Scientist: What is the starting design, and how does it sit? The target is an OmpA-like domain-containing protein from Gammaproteobacteria: MLKHIFKTACLLLALTTLSASMSLGQLNYKQARMLKQEGFSLTSEGWSLGLPEKLLFGFDQAEIQAHNQQALQQLSSKLLKYKLDKVKIIGHSDNVGDLTYNLKLSGERAENVAQIFMQQGFRPNHLQVIPRGAEQPLVPNTSPENRAMNQRVNVVIVP
The starting binder, an 87-residue minibinder, is: MIDRETDRLIREFIDELLSSSSFSEIVRRARSFKKKVRKLLERNGVDLRERVPSIMKRFLEELRERGLPPEESAAYYQLLYQALPSD

Backbone model:
């Protein structure tokens, strides 16, 4: 009995020290650990999850595929559970084709993600939808593969 | 020998990806893959961060050998690229 209580206390102490070391980005350890488990990484913009458009939307569509709707619903509900109720949703495109059209499509895609977050309980004034078009490429737009990588939606946590 | 085991882990990960239906499943599988590769590399005294470029190159090559279109390969590449260097 005493050894089990001591081992439990040691595990709790280790978790609290890990929490202090993981407070990067102005989040507590539980929040940061949950975000890492959901695929977020800490960037210069904060905790960000990049979602490739090819996996999230149909070809040349702003509608989100059904399995990904469920995944976004679960993600947004978990964010609220961890008291992360403010996000930026940023739409990005490649640099090929009509740049005005690309800006509009990237904005519509980001808006459709935001609508799922609102349906799960995010307040509209806690969501910032940002259409970036081709302004912030992740990689140079020099190959079809690189251009596909630039077609993405980022969900960025606002502490 | 470490390269052969890394390639096996990459191929297993790709099998899991191709059977996945949502981005959240893919993300979870990428993190599991990262843990497996890190454990293999650390047993051999190698830091995962040093091998990220070669792992990403081999991953893309394996996707291409499976006949995946470039856009689908790039999407999986992006998700793994986000997962490997984090932490």

Colleague: Everything here, structures and outcomes alike, is computed, and nothing has been measured. In the model, the binder's helix 4 lies along the target, with A75, Y76 and L79 near the target's L55 and Q78 near its P52 and M149. From helix 2, the binder's F23 reaches the target's L51, L56, N68, A71 and L72. S21 and S22, in the loop before it, rest on the target's H67. At the edges, the binder's R31 meets the target's K36 and Q37, and its R64 forms a salt bridge with the target's E145.

Scientist: Round one pairs R31E in helix 2 with E72N in helix 4. What happens?

Colleague: Predicted binding is weaker, so the starting design remains the running best. R31 packs against the target's K36 and Q37, and its side chain hydrogen-bonds to the backbone of K36. E31 keeps only a slight contact with K36. Position 72 grazes the target's K54 before and after. The contacts don't settle the cause, since a glutamate near a lysine should, if anything, attract.

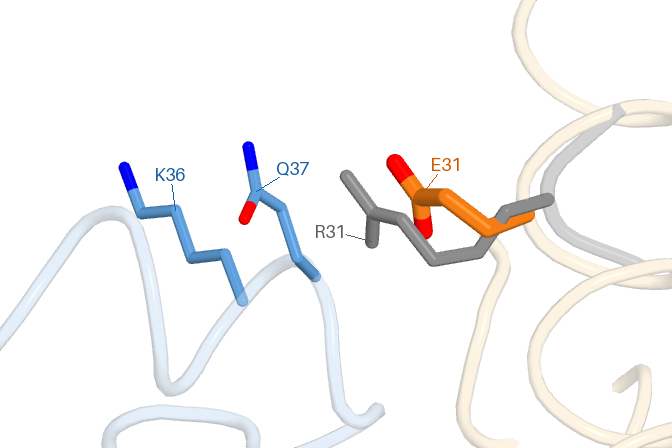
R31E beside the target's K36 and Q37, with the old side chain in gray, the new one in orange and the target's residues in blue. Throughout, dashed lines are the polar contacts of just the one model drawn; a bond that most other predictions lack is treated as absent in the text.

Scientist: Next come S22D, in the loop before helix 2, and A74G, in helix 4. Does the pair help?

Colleague: Yes, predicted affinity is higher, and both substitutions carry forward into the running best. S22 touches only the target's H67, while D22 touches H67 and A71. One plausible reason is charge: aspartate is negative, and histidine can be positive. G74 has less contact with the target's E145 than A74 had, though the binder's L60 now packs there and its P70 reaches P144. The two substitutions arrive together, so neither earns the credit alone.

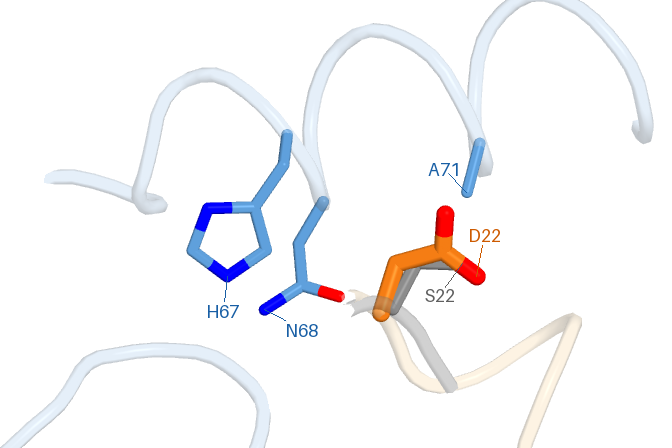
S22D near the target's H67, N68 and A71.

Scientist: What if that same loop position becomes aromatic, D22Y, alongside E72N?

Colleague: The pair is predicted to weaken binding severely, and the running best stands. D22 had packed on the target's H67 and A71, and E72 on its K54. With both changed, the model no longer settles on a reliable docked arrangement, so there are no new contacts to interpret. Tyrosine is much bulkier than aspartate and lacks its charge, which may be the trouble, but E72N isn't ruled out.

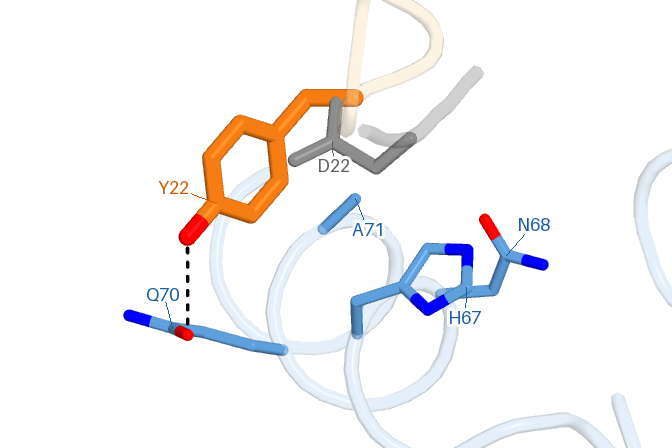
D22Y with the target's H67, N68, Q70 and A71.

Scientist: Round four takes two helix 3 residues, L60T and R64E. How do they fare?

Colleague: They are predicted to destabilize the complex, and the running best is kept. R64 makes a salt bridge with the target's E145; E64 puts a second negative charge near it, and repulsion is the likely cost. L60 also packs on E145, and T60 loses that contact. The round cannot divide the blame between them.

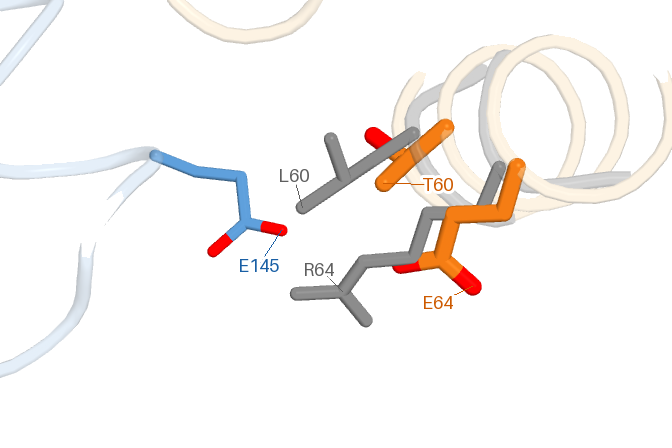
R64E and L60T near the target's E145.

Scientist: And E71L with Y76F, both in helix 4?

Colleague: Predicted binding is far weaker, so neither is kept. In the running best, E71 packs on the target's K54 and Y76 on its L55. The altered binder has no dependable predicted placement. Leucine gives up a negative charge that suits K54, a possible reason, while Y76F removes only a hydroxyl. Their effects remain entangled.

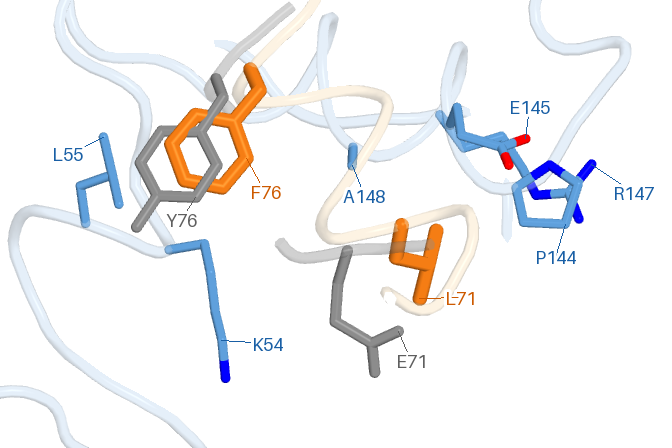
E71L and Y76F laid onto the earlier design's pose, with the target's K54, L55, P144, E145, R147 and A148.

Scientist: Now S21K, in the loop, and R31N, in helix 2.

Colleague: Predicted binding is improved, and both become part of the running best. Position 21 keeps its backbone hydrogen bond to the target's H67, whichever side chain it carries. N31 gives up R31's hydrogen bond to the K36 backbone and touches K36 and Q37 only lightly. Nearby, the binder's V27 gains contact with the target's E38. The contacts don't clearly explain the gain, though they show that R31's bond is not essential.

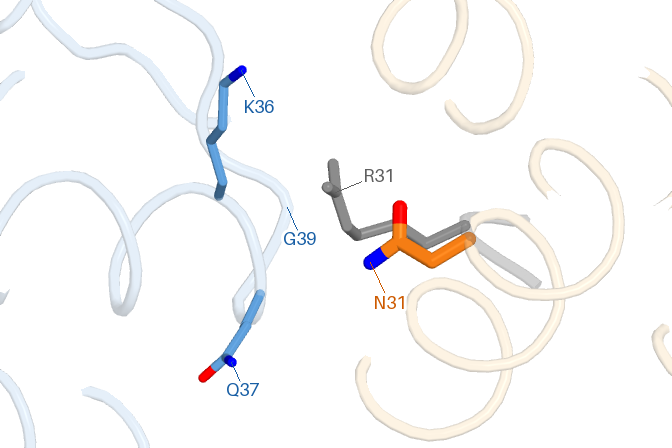
R31N beside the target's K36, Q37 and G39.

Scientist: What do K57E, in helix 3, and Q78M, in helix 4, do to that design?

Colleague: The pair is predicted to strengthen binding, and it joins the running best. Q78 packs on the target's P52, M149 and R152, and its side chain hydrogen-bonds to the backbone of G50. M78 loses that bond but packs on G50, L51, P52, M149 and R152. A nonpolar side chain plausibly suits L51, P52 and M149 better. Position 57 has no steady target contact either way, so its share is unknown.

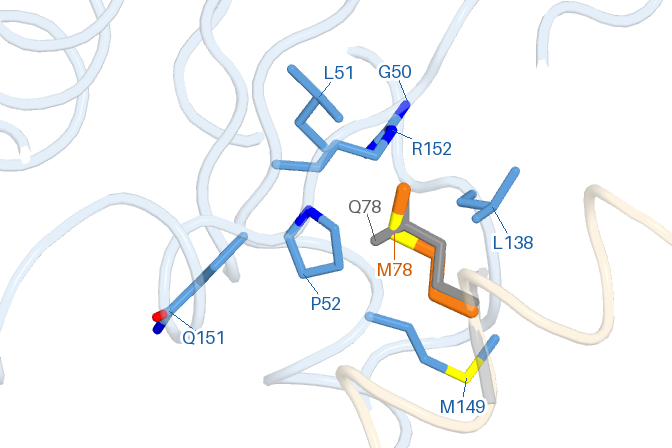
Q78M among the target's G50, L51, P52, L138, M149, Q151 and R152.

Scientist: Round eight tries a smaller polar residue, E71S, together with P85V near the binder's end.

Colleague: Predicted affinity is lower, and the running best doesn't change. S71 still packs on the target's K54, but without the negative charge that E71 offers a lysine, which may account for the loss. Position 85 doesn't touch the target before or after, although that alone cannot clear P85V.

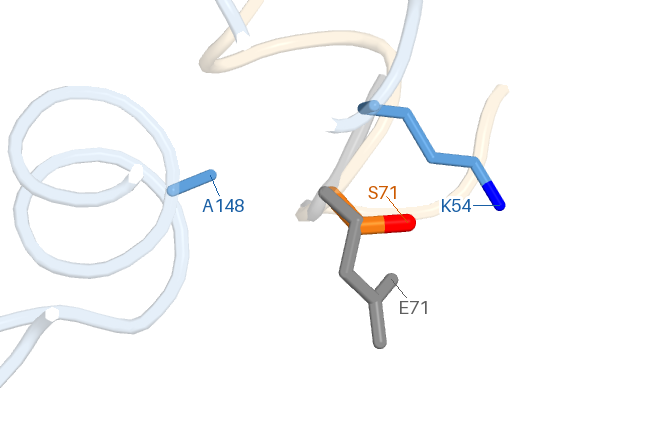
E71S near the target's K54 and A148.

Scientist: How does F23Q in helix 2 do, paired with E72K in helix 4?

Colleague: The complex is predicted to be strongly destabilized, and both substitutions are dropped. F23 packs on the target's L51, L56, N68, A71 and L72, and its backbone hydrogen-bonds to N68. No trustworthy docked arrangement emerges for the altered binder. Glutamine is polar where an aromatic ring sat among leucines, a likely problem. E72K also sets a positive charge near the target's K54, so the cause is shared for now.

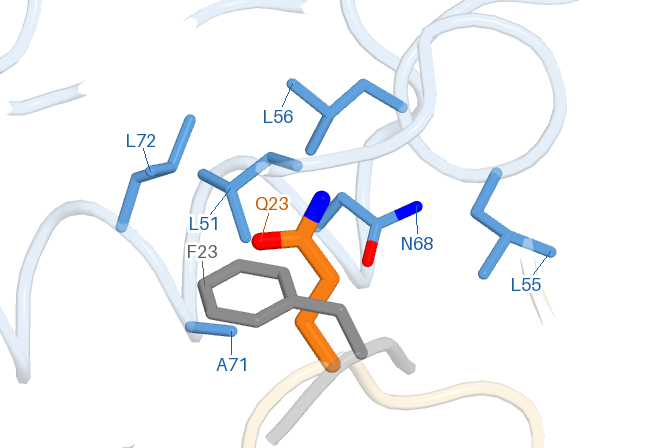
F23Q laid onto the earlier design's pose, with the target's L51, L55, L56, N68, A71 and L72.

Scientist: Would a nonpolar replacement do, F23L, with P70L at the start of helix 4?

Colleague: Predicted binding is again much reduced, and the running best holds. L23 keeps the backbone hydrogen bond to the target's N68 and packs on L51 and L55, but loses L56, A71 and L72. Leucine is smaller than phenylalanine and has no ring, so it probably fills this site less well. L70 keeps the target's P144 and loses E145, so P70L may contribute too.

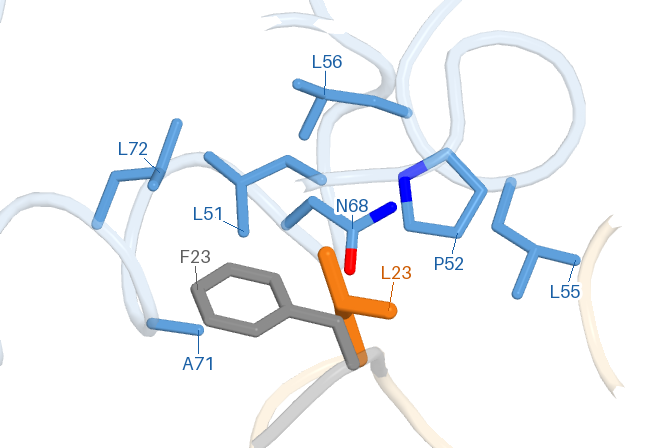
F23L with the target's L51, P52, L55, L56, N68, A71 and L72.

Scientist: Then two neighbours in helix 4, M78L and L79F.

Colleague: Predicted binding is essentially unchanged, so the running best stays as it is. L78 keeps the target's P52, M149 and R152 but loses G50 and L51. F79 keeps P52 and L55 and adds L51. All these side chains are nonpolar, which may be why the swap is tolerated.

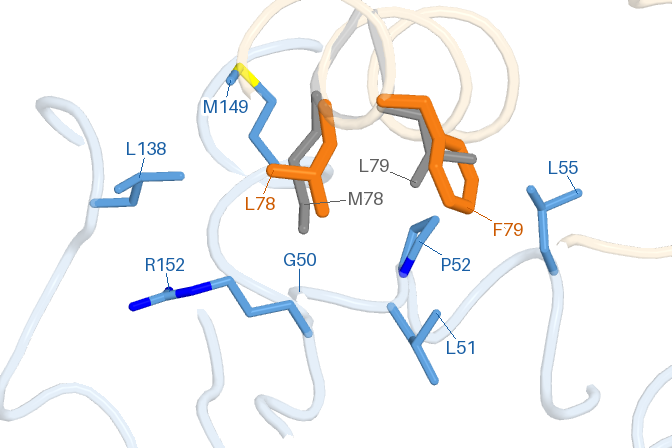
M78L and L79F with the target's G50, L51, P52, L55, L138, M149 and R152.

Scientist: What about G74Y and L79H, also in helix 4?

Colleague: Together they are predicted to weaken binding greatly, and they are not carried forward. Y74 gains packing on the target's E145 and M149, yet R64's salt bridge with E145 disappears. H79 keeps P52 but loses L55. Tyrosine's bulk in place of glycine, or histidine's polarity in place of leucine, could be at fault; the round cannot say which.

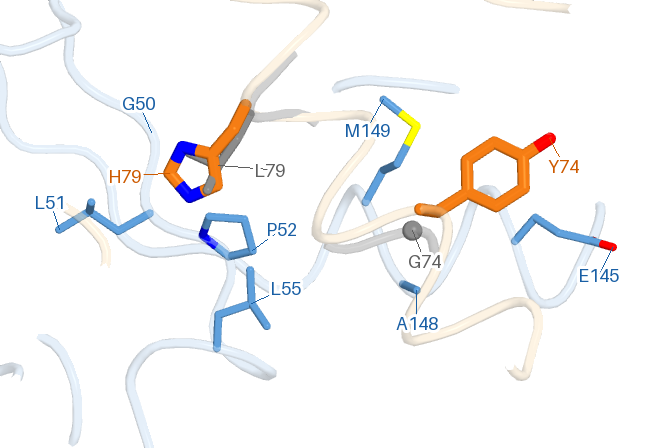
L79H and G74Y with the target's G50, L51, P52, L55, E145, A148 and M149.

Scientist: Round thirteen is D22I in the loop and P70V in helix 4.

Colleague: Predicted binding is weaker, and the running best is retained. I22 still packs on the target's H67 but loses N68 and A71, along with aspartate's charge, a plausible cost. V70 keeps P70's contacts with P144 and E145, so contacts offer no case against it.

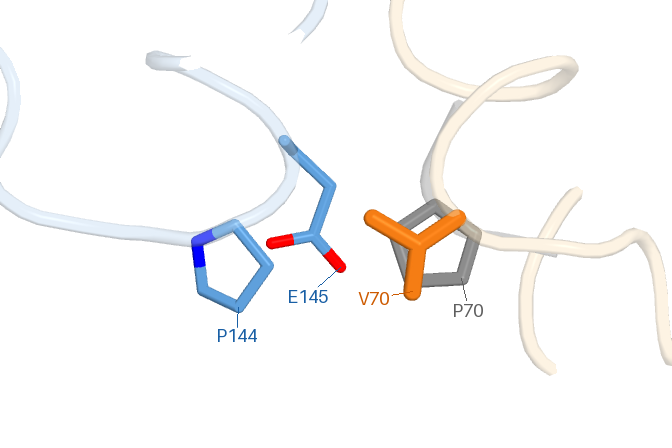
P70V beside the target's P144 and E145.

Scientist: Does N31Y in helix 2 change anything, with L79M in helix 4?

Colleague: Not noticeably: predicted affinity is about the same, and the running best is untouched. Y31 only grazes the target's K36 and Q37, without the side-chain hydrogen bond to the Q37 backbone that N31 can make. M79 keeps L79's packing on P52 and L55, consistent with one nonpolar side chain standing in for another.

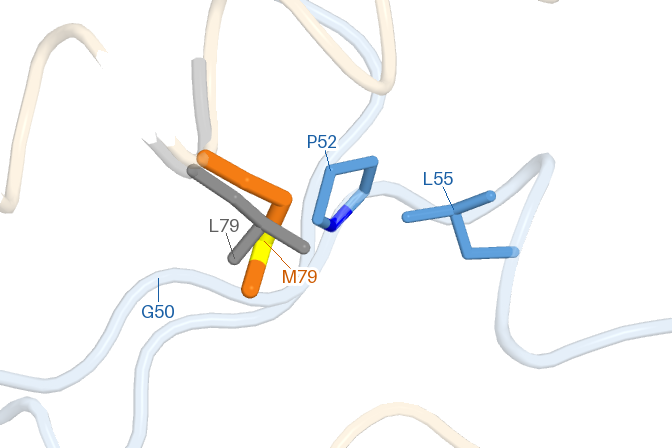
L79M near the target's G50, P52 and L55.

Scientist: And V27R in helix 2, with L60Y in helix 3?

Colleague: Predicted binding is far weaker, despite contacts that look richer, and the running best survives. V27 packs on the target's E38; R27 forms a salt bridge with it, hydrogen-bonds to its backbone and packs on L49. Y60 adds a hydrogen bond to E145. M78 loses the target's L51, but that hardly explains so large a drop. The contacts leave this one unexplained.

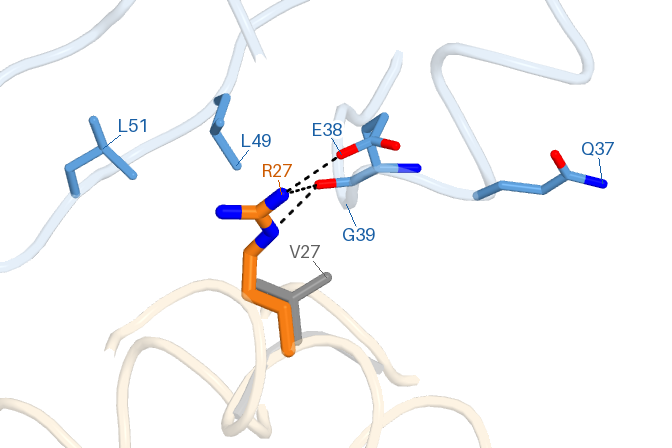
V27R with the target's Q37, E38, G39, L49 and L51.

Scientist: Next, R49D in helix 3 and E72R in helix 4.

Colleague: The pair leaves predicted binding about where it was, so the running best isn't replaced. E72 packs on the target's K54, while R72 has no steady contact, as like charges would suggest. Losing that contact appears affordable here. Position 49 doesn't touch the target in either version.

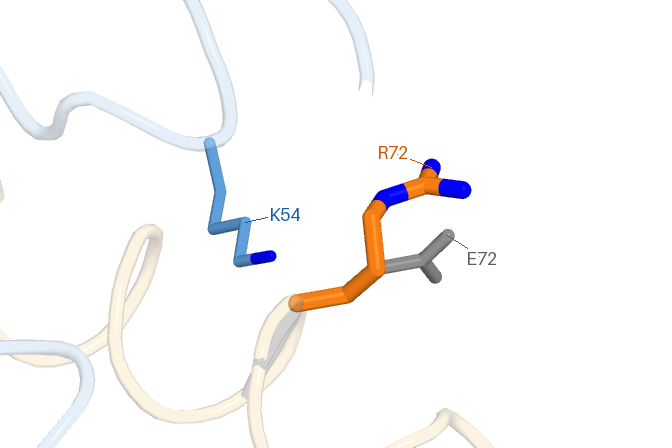
E72R near the target's K54.

Scientist: Round seventeen returns to F23Q, this time with D87E at the binder's end.

Colleague: Predicted binding is again drastically reduced, and the running best remains. F23's packing and backbone hydrogen bond give way to a model with no reliable placement. D87 has no steady target contact, and F23Q does comparably badly with a different partner in round nine, so the loss of the aromatic ring is the likelier cause.

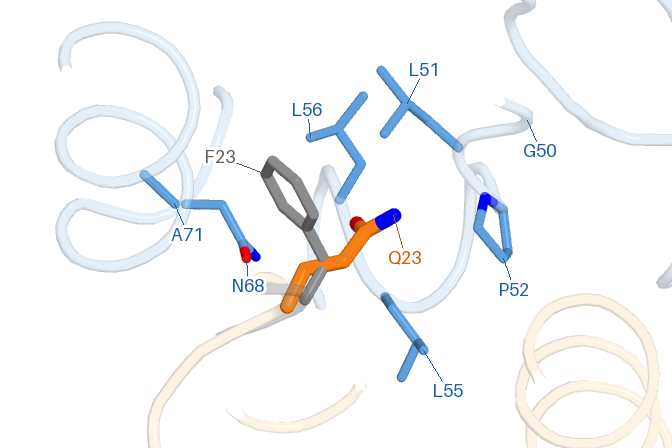
F23Q with the target's G50, L51, P52, L55, L56, N68 and A71.

Scientist: Which design comes out on top?

Colleague: The one from round seven, carrying S21K, S22D, R31N, K57E, A74G and Q78M. Its predicted binding is far stronger than the starting design's. The sequence is: MIDRETDRLIREFIDELLSSKDFSEIVRRANSFKKKVRKLLERNGVDLRERVPSIMERFLEELRERGLPPEESGAYYMLLYQALPSD

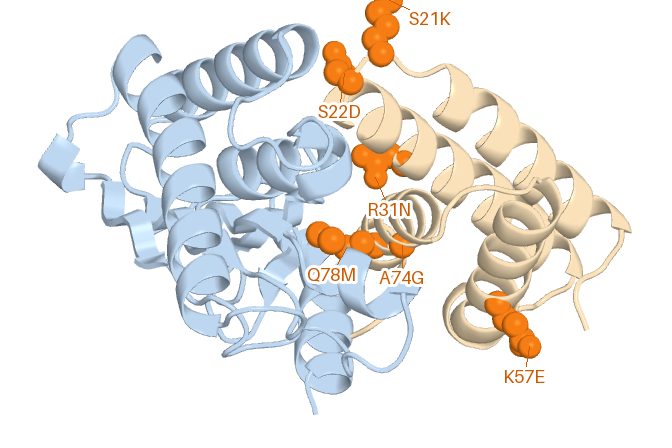
The whole final complex, with the target in pale blue, the binder in pale orange and the side chains that differ from the start as orange spheres.

Scientist: So what does this target want from a binder?

Colleague: The predictions favor a large aromatic at 23, set among the target's L51, L56, A71 and L72; both glutamine and leucine there come with large losses. They favor nonpolar side chains at 78 and 79, facing the target's P52, with L55 and M149 close by. Methionine or leucine seems to serve at 78, and leucine, phenylalanine or methionine at 79, while histidine at 79 appears in a poor pair.

Charge seems to matter at the edges. Aspartate at 22 suits the area around the target's H67 better than tyrosine or isoleucine, as far as paired substitutions can show. Arginine at 64 matches the target's E145, and glutamate at 71 matches its K54. Position 72 looks more forgiving, since arginine is tolerated there in one pair. At 31, asparagine and tyrosine both appear in good company, but glutamate doesn't.

The things to avoid are a polar residue at 23, a negative one at 64 and, more tentatively, bulk at 74 or arginine at 27. That last case is a useful caution: an added salt bridge or hydrogen bond doesn't guarantee stronger predicted binding.